Reshaping a nanobody against Escherichia coli IbaG

IbaG is a small acid stress protein from Escherichia coli. The site considered here comprised a helical stretch, the loop after it and the adjoining β-strand.

The target sequence was: MENNEIQSVLMNALSLQEVHVSGDGSHFQVIAVGELFDGMSRVKKQQTVYGPLMEYIADNRIHAVSIKAYTPAEWARDRKLNGF

The starting nanobody sequence was: EVQLVESGGGLVQPGGSLRLSCAASGFTFSDSFMYWVRQAPGKGLEWVATILLEGDFTYYVDSVKGRFTISRDNAKKSLYLQMNSLRAEDTAVYYCARTELIIGDDESTVRYNDYRGQGTLVTVSS

Predicted structure:
């Protein structure tokens, strides 16, 4: 599965401001930035991002995926630490 | 060792209902995303439904939305799939499966794994 396909799935399923995907075609890292995360616990933010991806994880199109989920305010503080 | 045992399959007419069960052992059930996949004769695996840790987030493939309901009982270490309004295209072996979740400080990881049961056959036929 390609990085831009994962980005499209997430952008189509969720109201996100930014999605950053890196990976090698089977192991992926996702940074999701969205106002929808405001008021959610850290675990709930991450679960929300996994939901649209579970179809691809279940059939091994995604072998592993790591998620970081931020509100835009959180991302504004932390983006430099993630190399942005 | 991880064990998942599916049950509840059988022969049913179109429009009928079945309830599948999955008994889990060998892992912390309440910390796992649980899901159902199915394999129709001569086809690959198709993801059907996922339920998250607390049971209040559920996801379905479009072809089963409104007909199937995934649920879990963390105290009984059990996963369920209520199947209503069954159609011939629902004929498949149904497998219970889990996803390994690793939670870090600001990041979590989900991995594919092949821990699934032996399956239970659902046949929908006139």
């Amino acid at each position: 599965m390609e990085n831009n396909e994962i980005q499209s799935v997430l952008m189509n399923a969720l109201s996100l401001q930014e999605v950053h995907v890196s990976g090698d075609g089977s192991h992926f890292q996702v940074i999701a930035v969205g106002e929808l995360f405001d008021g959610m616990s850290r675990v709930k933010k991450q679960q929300t991002v996994y939901g649209p991806l579970m179809e691809y994880i279940a059939d091994n199109r995604i072998h592993a995926v790591s998620i970081k989920a931020y509100t835009p305010a959180e991302w504004a503080r932390d983006r430099k630490l993630n190399g942005f | 060792e991880v064990q998942l045992v599916e049950s509840g399959g059988g022969l049913v007419q179109p429009g009928g209902s079945l309830r599948l069960s999955c008994a889990a052992s060998g892992f912390t059930f309440s910390d796992s995303f649980m899901y159902w996949v199915r394999q129709a004769p001569g086809k690959g695996l198709e993801w059907v439904a996922t339920i998250l840790l607390e049971g209040d987030f559920t996801y379905y493939v479009d072809s089963v939305k409104g007909r199937f309901t995934i649920s879990r009982d963390n105290a009984k270490k059990s996963l369920y799939l209520q199947m209503n309004s069954l159609r011939a295209e629902d004929t498949a072996v149904y497998y219970c499966a889990r996803t390994e979740l690793i939670i870090g400080d600001d990041e979590s990881t989900v991995r594919y794994n092949d821990y699934r049961g032996q399956g239970t056959l659902v046949t929908v036929s006139s």

The nanobody met the helical stretch with CDR1, CDR2 and part of its framework, while CDR3 also ran along the strand. Residues are numbered sequentially along each chain, not by an antibody scheme. All structures and binding effects were model predictions, and experiments might show otherwise. Each mutant was built on, and compared with, the best design so far, called the baseline.

Under the Gly104→Gln swap, interaction with the target was predicted to be favoured. In CDR3, the glycine backbone had hydrogen-bonded to target Arg42, whereas glutamine found no lasting partner. Elsewhere, binder Leu53 gained a backbone hydrogen bond to target Gln47, and CDR3 lost bonds to target Ser66 and Tyr50. These contacts did not readily explain the gain, but Gln104 entered the baseline.

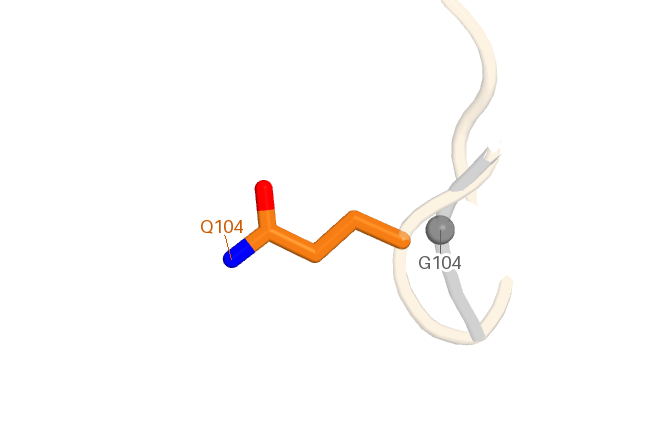
Gly104→Gln, with the old residue gray and the new orange; target residues, blue in close-ups, are too distant to appear here. Throughout, dashed lines are the polar contacts of just the one model drawn; a bond that most other predictions lack is treated as absent in the text.

As for Leu101→Phe, the nanobody ended up binding better in the model. Leucine at this CDR3 position had rested against target Tyr50 alone, while phenylalanine also reached Val43 and Gln46. The broader ring probably covered the helical surface more fully, and it was kept.

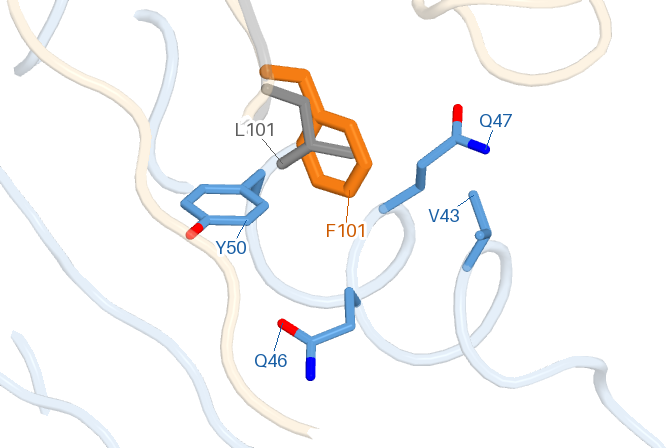
Leu101→Phe with target Val43, Gln46, Gln47 and Tyr50.

Following Ile103→Leu, predicted binding was essentially unaltered. Both isomers lay against target Arg42 and Gln46 from CDR3. Leucine added target Val43, but binder Phe101 lost it, suggesting that packing had merely been redistributed. The baseline stayed as it was.

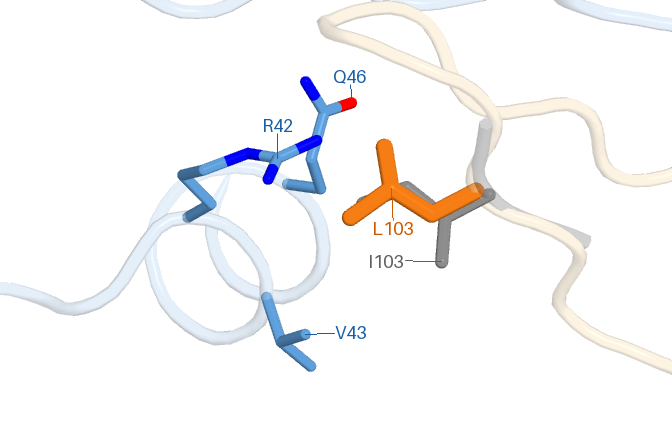
Ile103→Leu with target Arg42, Val43 and Gln46.

In the Thr109→Phe mutant, the modelled interaction was strongly disfavoured. This CDR3 threonine had hydrogen-bonded to target Ser66 and, through its backbone, to Tyr50. Phenylalanine leaned on Ser66 but made neither bond, and binder Phe33 and Thr50 lost their hold on target Met54. A bulky ring seemed ill suited to this polar spot beside the strand, so threonine remained.

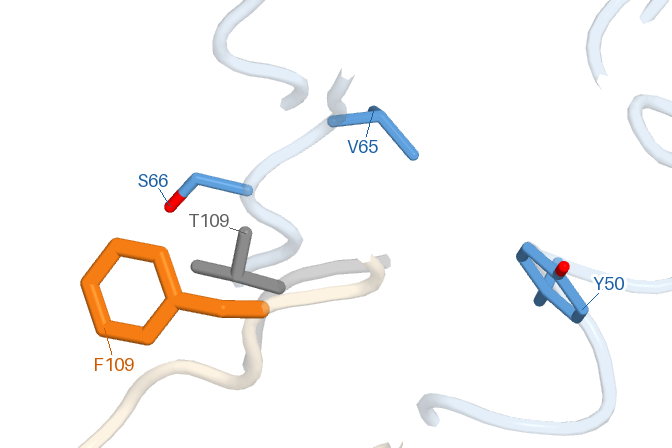
Thr109→Phe with target Tyr50, Val65 and Ser66.

As for Tyr35→Asp + Thr109→Tyr + Arg111→Phe, the nanobody was predicted to bind far worse. Tyr35 in CDR1 had covered target Met54 and Ala58, whereas the short, charged aspartate only grazed the surface. In CDR3, residue 109 exchanged its bonds to target Tyr50 and Ser66 for packing against Val43 and Gln46 and a backbone bond with Ile67. Binder residue 111 moved from target Ala64 to Gln46, Tyr50, Val65 and Ile67. The whole nanobody had shifted, and no single swap could be blamed. None was kept.

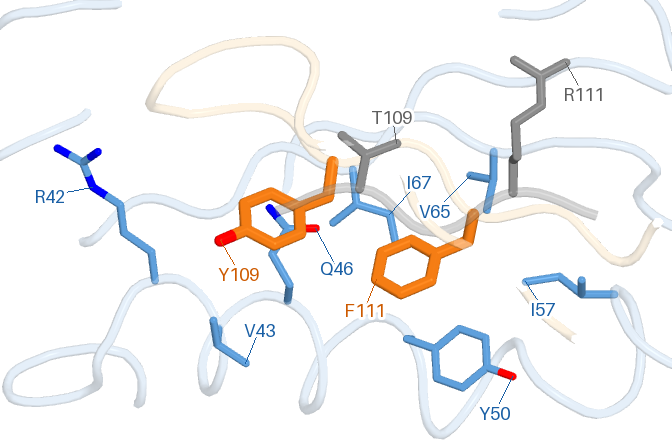
Arg111→Phe + Thr109→Tyr, with the old binder laid onto the new pose, near target residues including Val43, Gln46, Tyr50 and Ile67.

Following Leu52→Gly + Phe57→Met + Asp106→Gly, computed binding was reduced. In CDR2, Gly52 gave up most of leucine's contact with target Gln47, while Met57 kept Gln47 and traded Lys44 for Thr48. In CDR3, residue 106 lost its backbone hydrogen bond to target Gln46. Lost packing and the flexibility of glycine may have outweighed a new salt bridge between binder Glu54 and target Lys44. The mutant was set aside.

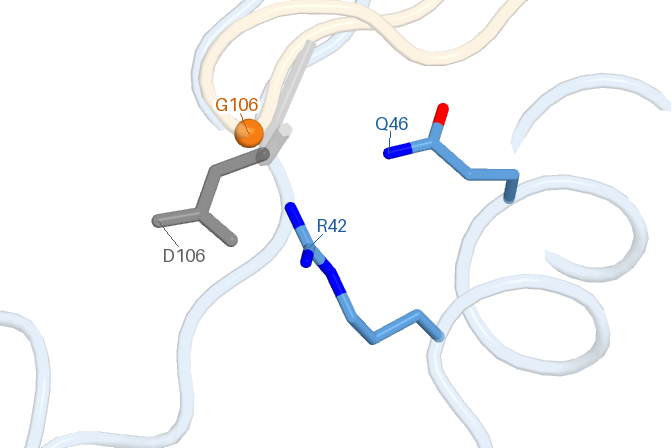
Asp106→Gly with target Arg42 and Gln46.

Under Val110→Ile, the predicted interaction was largely unaffected. Both CDR3 residues touched target Tyr50 and Ile57 and paired with the backbone of Val65. The extra carbon added packing against Val65 without evident benefit, perhaps because backbone pairing mattered more here than bulk. The swap was not adopted.

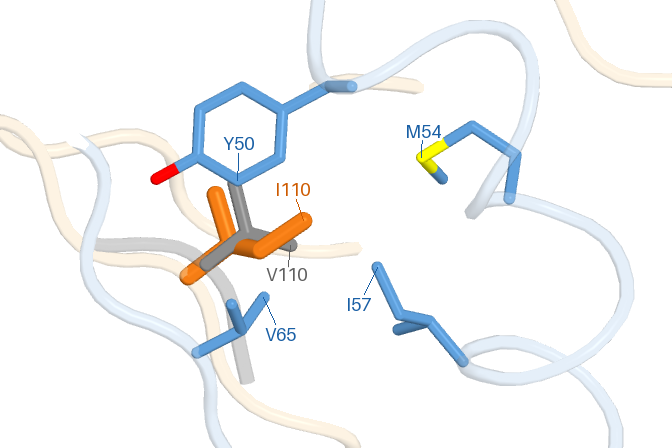
Val110→Ile with target Tyr50, Met54, Ile57 and Val65.

As for Thr99→Ile, the modelled nanobody ended up binding better. Near the start of CDR3, threonine had scarcely reached target Met54 and Ile57, whereas isoleucine settled against both. A larger, wholly nonpolar side chain plausibly suited this hydrophobic patch, even though binder Tyr35 lost contact with Met54. Ile99 joined the baseline.

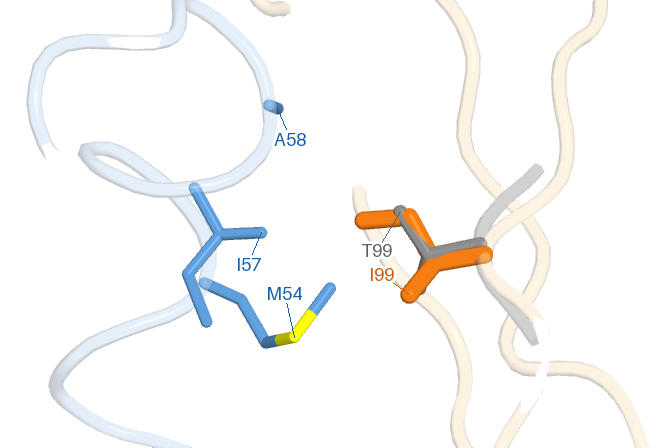
Thr99→Ile with target Met54, Ile57 and Ala58.

Following Phe33→Val, predicted binding was sharply reduced. The CDR1 ring had spanned target Gln47, Tyr50 and Met54, but valine reached only Met54. Binder Leu52 and Leu53 also let go of target Gln47, suggesting that the ring helped seat CDR2 as well. Phenylalanine was retained.

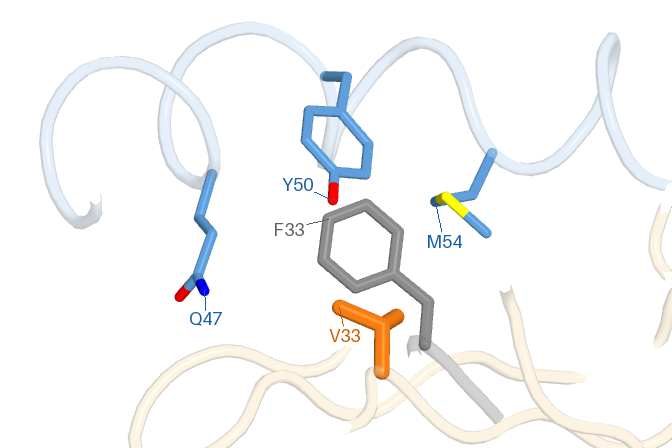
Phe33→Val with target Gln47, Tyr50 and Met54.

In the Phe101→Leu + Val110→Ile + Arg111→Lys mutant, the computed interaction was heavily disfavoured. Binder residue 101 withdrew to target Tyr50 alone, Ile110 lacked the backbone pairing with target Val65, and Lys111 did not maintain arginine's contact with target Ala64. Undoing the earlier gain at 101 probably contributed. Ile110 had been harmless alone on an earlier baseline, but the effects could not be separated here, and all three swaps were dropped.

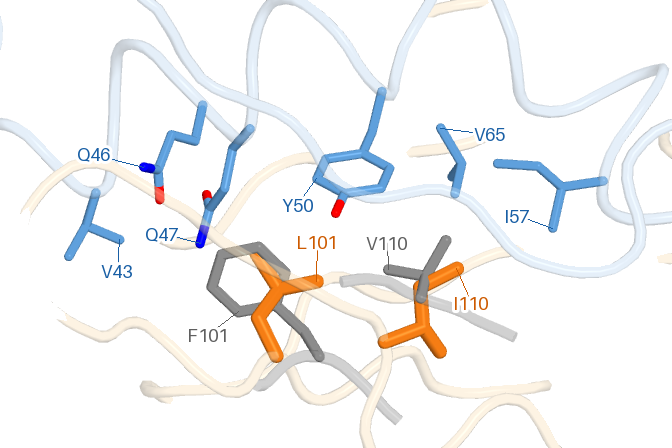
Val110→Ile + Phe101→Leu among target residues including Val43, Gln46, Tyr50 and Val65.

As for Phe33→Leu + Leu52→Ala, the nanobody was expected to bind far worse. Leu33 still reached target Gln47, Tyr50 and Met54, and its backbone bonded to Gln47, but the nanobody sat differently. Ala52 lost the packing against target Gln47, while binder Tyr35 and Trp47 came away from target Ala58. Shrinking both side chains may have removed support for the original orientation. The baseline was unchanged.

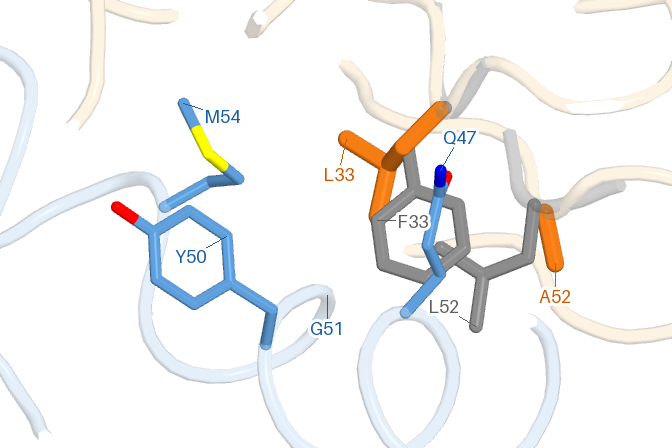
Phe33→Leu + Leu52→Ala, with the old binder laid onto the new pose, beside target Gln47, Tyr50, Gly51 and Met54.

Following Phe57→Met + Glu107→Gln + Tyr112→Arg, modelled binding was about the same. Met57 preserved packing against target Lys44 and Gln47 and added Thr48. In CDR3, Gln107 lay against target Ser66 and Lys68 as glutamate had, hinting that the negative charge was dispensable. Arg112 gained a hydrogen bond to target Asn60 but lost tyrosine's backbone pairing with His63. Gains and losses may have cancelled, and the swaps were not carried forward.

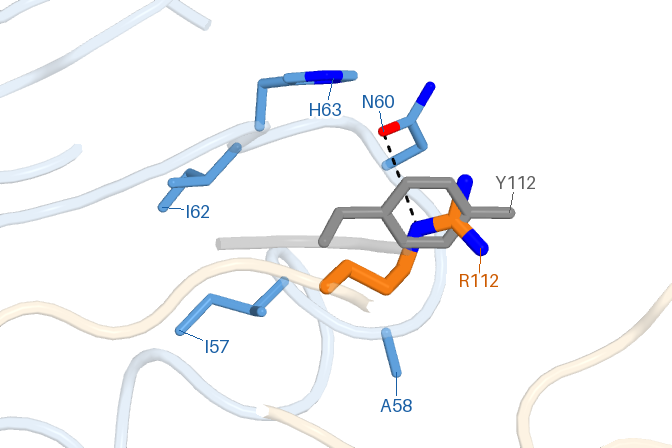
Tyr112→Arg with target Ile57, Ala58, Asn60, Ile62 and His63.

Under Glu54→Asp + Asp105→Pro + Tyr112→Asn, the predicted interaction was favoured. Residue 54 in CDR2 still only brushed target Gln47, and residue 105 in CDR3 kept its backbone bond to target Arg42. Asn112 replaced tyrosine's packing with hydrogen bonds to the backbone of target Ile57 and Ala58, while remaining paired with His63. A small amide may suit the exposed backbone at a helix end, and proline may have stiffened CDR3, though neither was tested alone. All three swaps were kept, despite the loss of a salt bridge to target Lys44 and a hydrogen bond to Gln46.

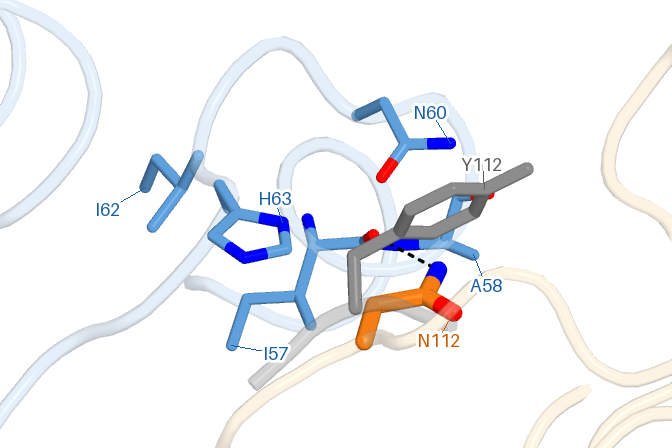
Tyr112→Asn with target Ile57, Ala58, Asn60, Ile62 and His63.

As for Ile103→Leu + Val110→Ala, the nanobody ended up with better computed binding. Leu103 stayed against target Arg42 but left Val43. Ala110 gave up target Ile57, retained Tyr50 and the pairing with Val65, and gained a backbone hydrogen bond to Tyr50. The smaller side chain may have let the backbone settle closer. Leu103 alone had earlier made little difference, but on another baseline, so the credit could not be assigned firmly to alanine. Both swaps were adopted.

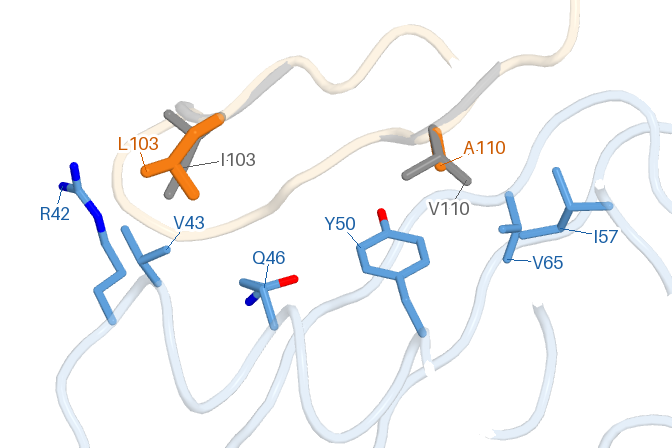
Val110→Ala + Ile103→Leu among target residues including Arg42, Tyr50, Ile57 and Val65.

Following Pro105→Gln, predicted binding was little altered. Proline by now only skimmed target Arg42, and glutamine restored the backbone hydrogen bond. Binder Asp106 gained bonds to target Gln46 and Tyr70, while binder Tyr35 lost one to the backbone of target Ala58. The added bonds brought no clear advantage, and proline stayed.

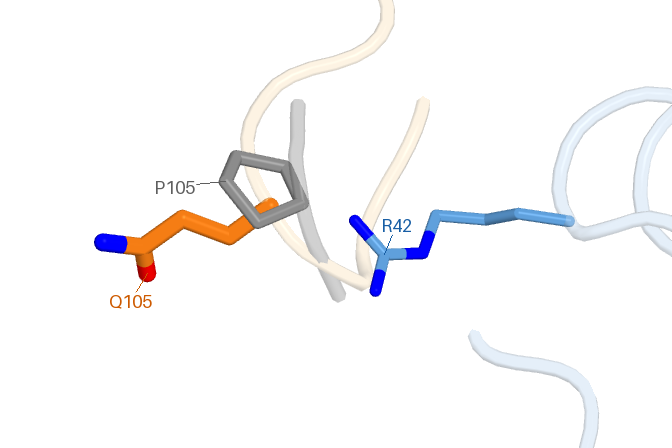
Pro105→Gln with target Arg42.

The best design carried Glu54→Asp + Thr99→Ile + Leu101→Phe + Ile103→Leu + Gly104→Gln + Asp105→Pro + Val110→Ala + Tyr112→Asn. It was predicted to bind far better than the starting nanobody, with a confidently modelled interface.

Its sequence was: EVQLVESGGGLVQPGGSLRLSCAASGFTFSDSFMYWVRQAPGKGLEWVATILLDGDFTYYVDSVKGRFTISRDNAKKSLYLQMNSLRAEDTAVYYCARIEFILQPDESTARNNDYRGQGTLVTVSS

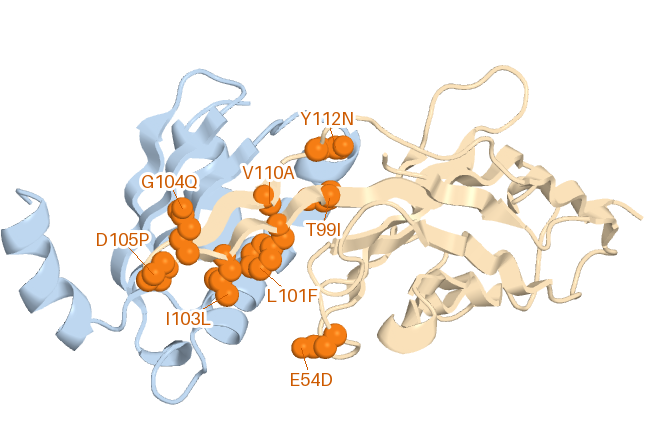
The final complex, with the target pale blue, the binder pale orange and side chains that differ from the start shown as orange spheres.

Overall, the predictions favoured large nonpolar side chains against the helical face of IbaG: binder Phe33 over target Tyr50 and Met54, Phe101 over target Gln46 and Tyr50, and Ile99 beside target Ile57. Binder Tyr35 and Leu52 also appeared worth preserving, although they were changed only in combinations. Along the strand and loop, the predictions favoured compact residues and hydrogen bonds. Binder Ser108, Ala110 and Asn112 paired with the backbone of target Ile67, Val65 and His63, respectively, and Thr109 bonded to target Ser66. The changes to avoid, by these predictions, were a smaller side chain at binder position 33 or 101, an aromatic ring at 109 and, less certainly, trimming at 35 or 52.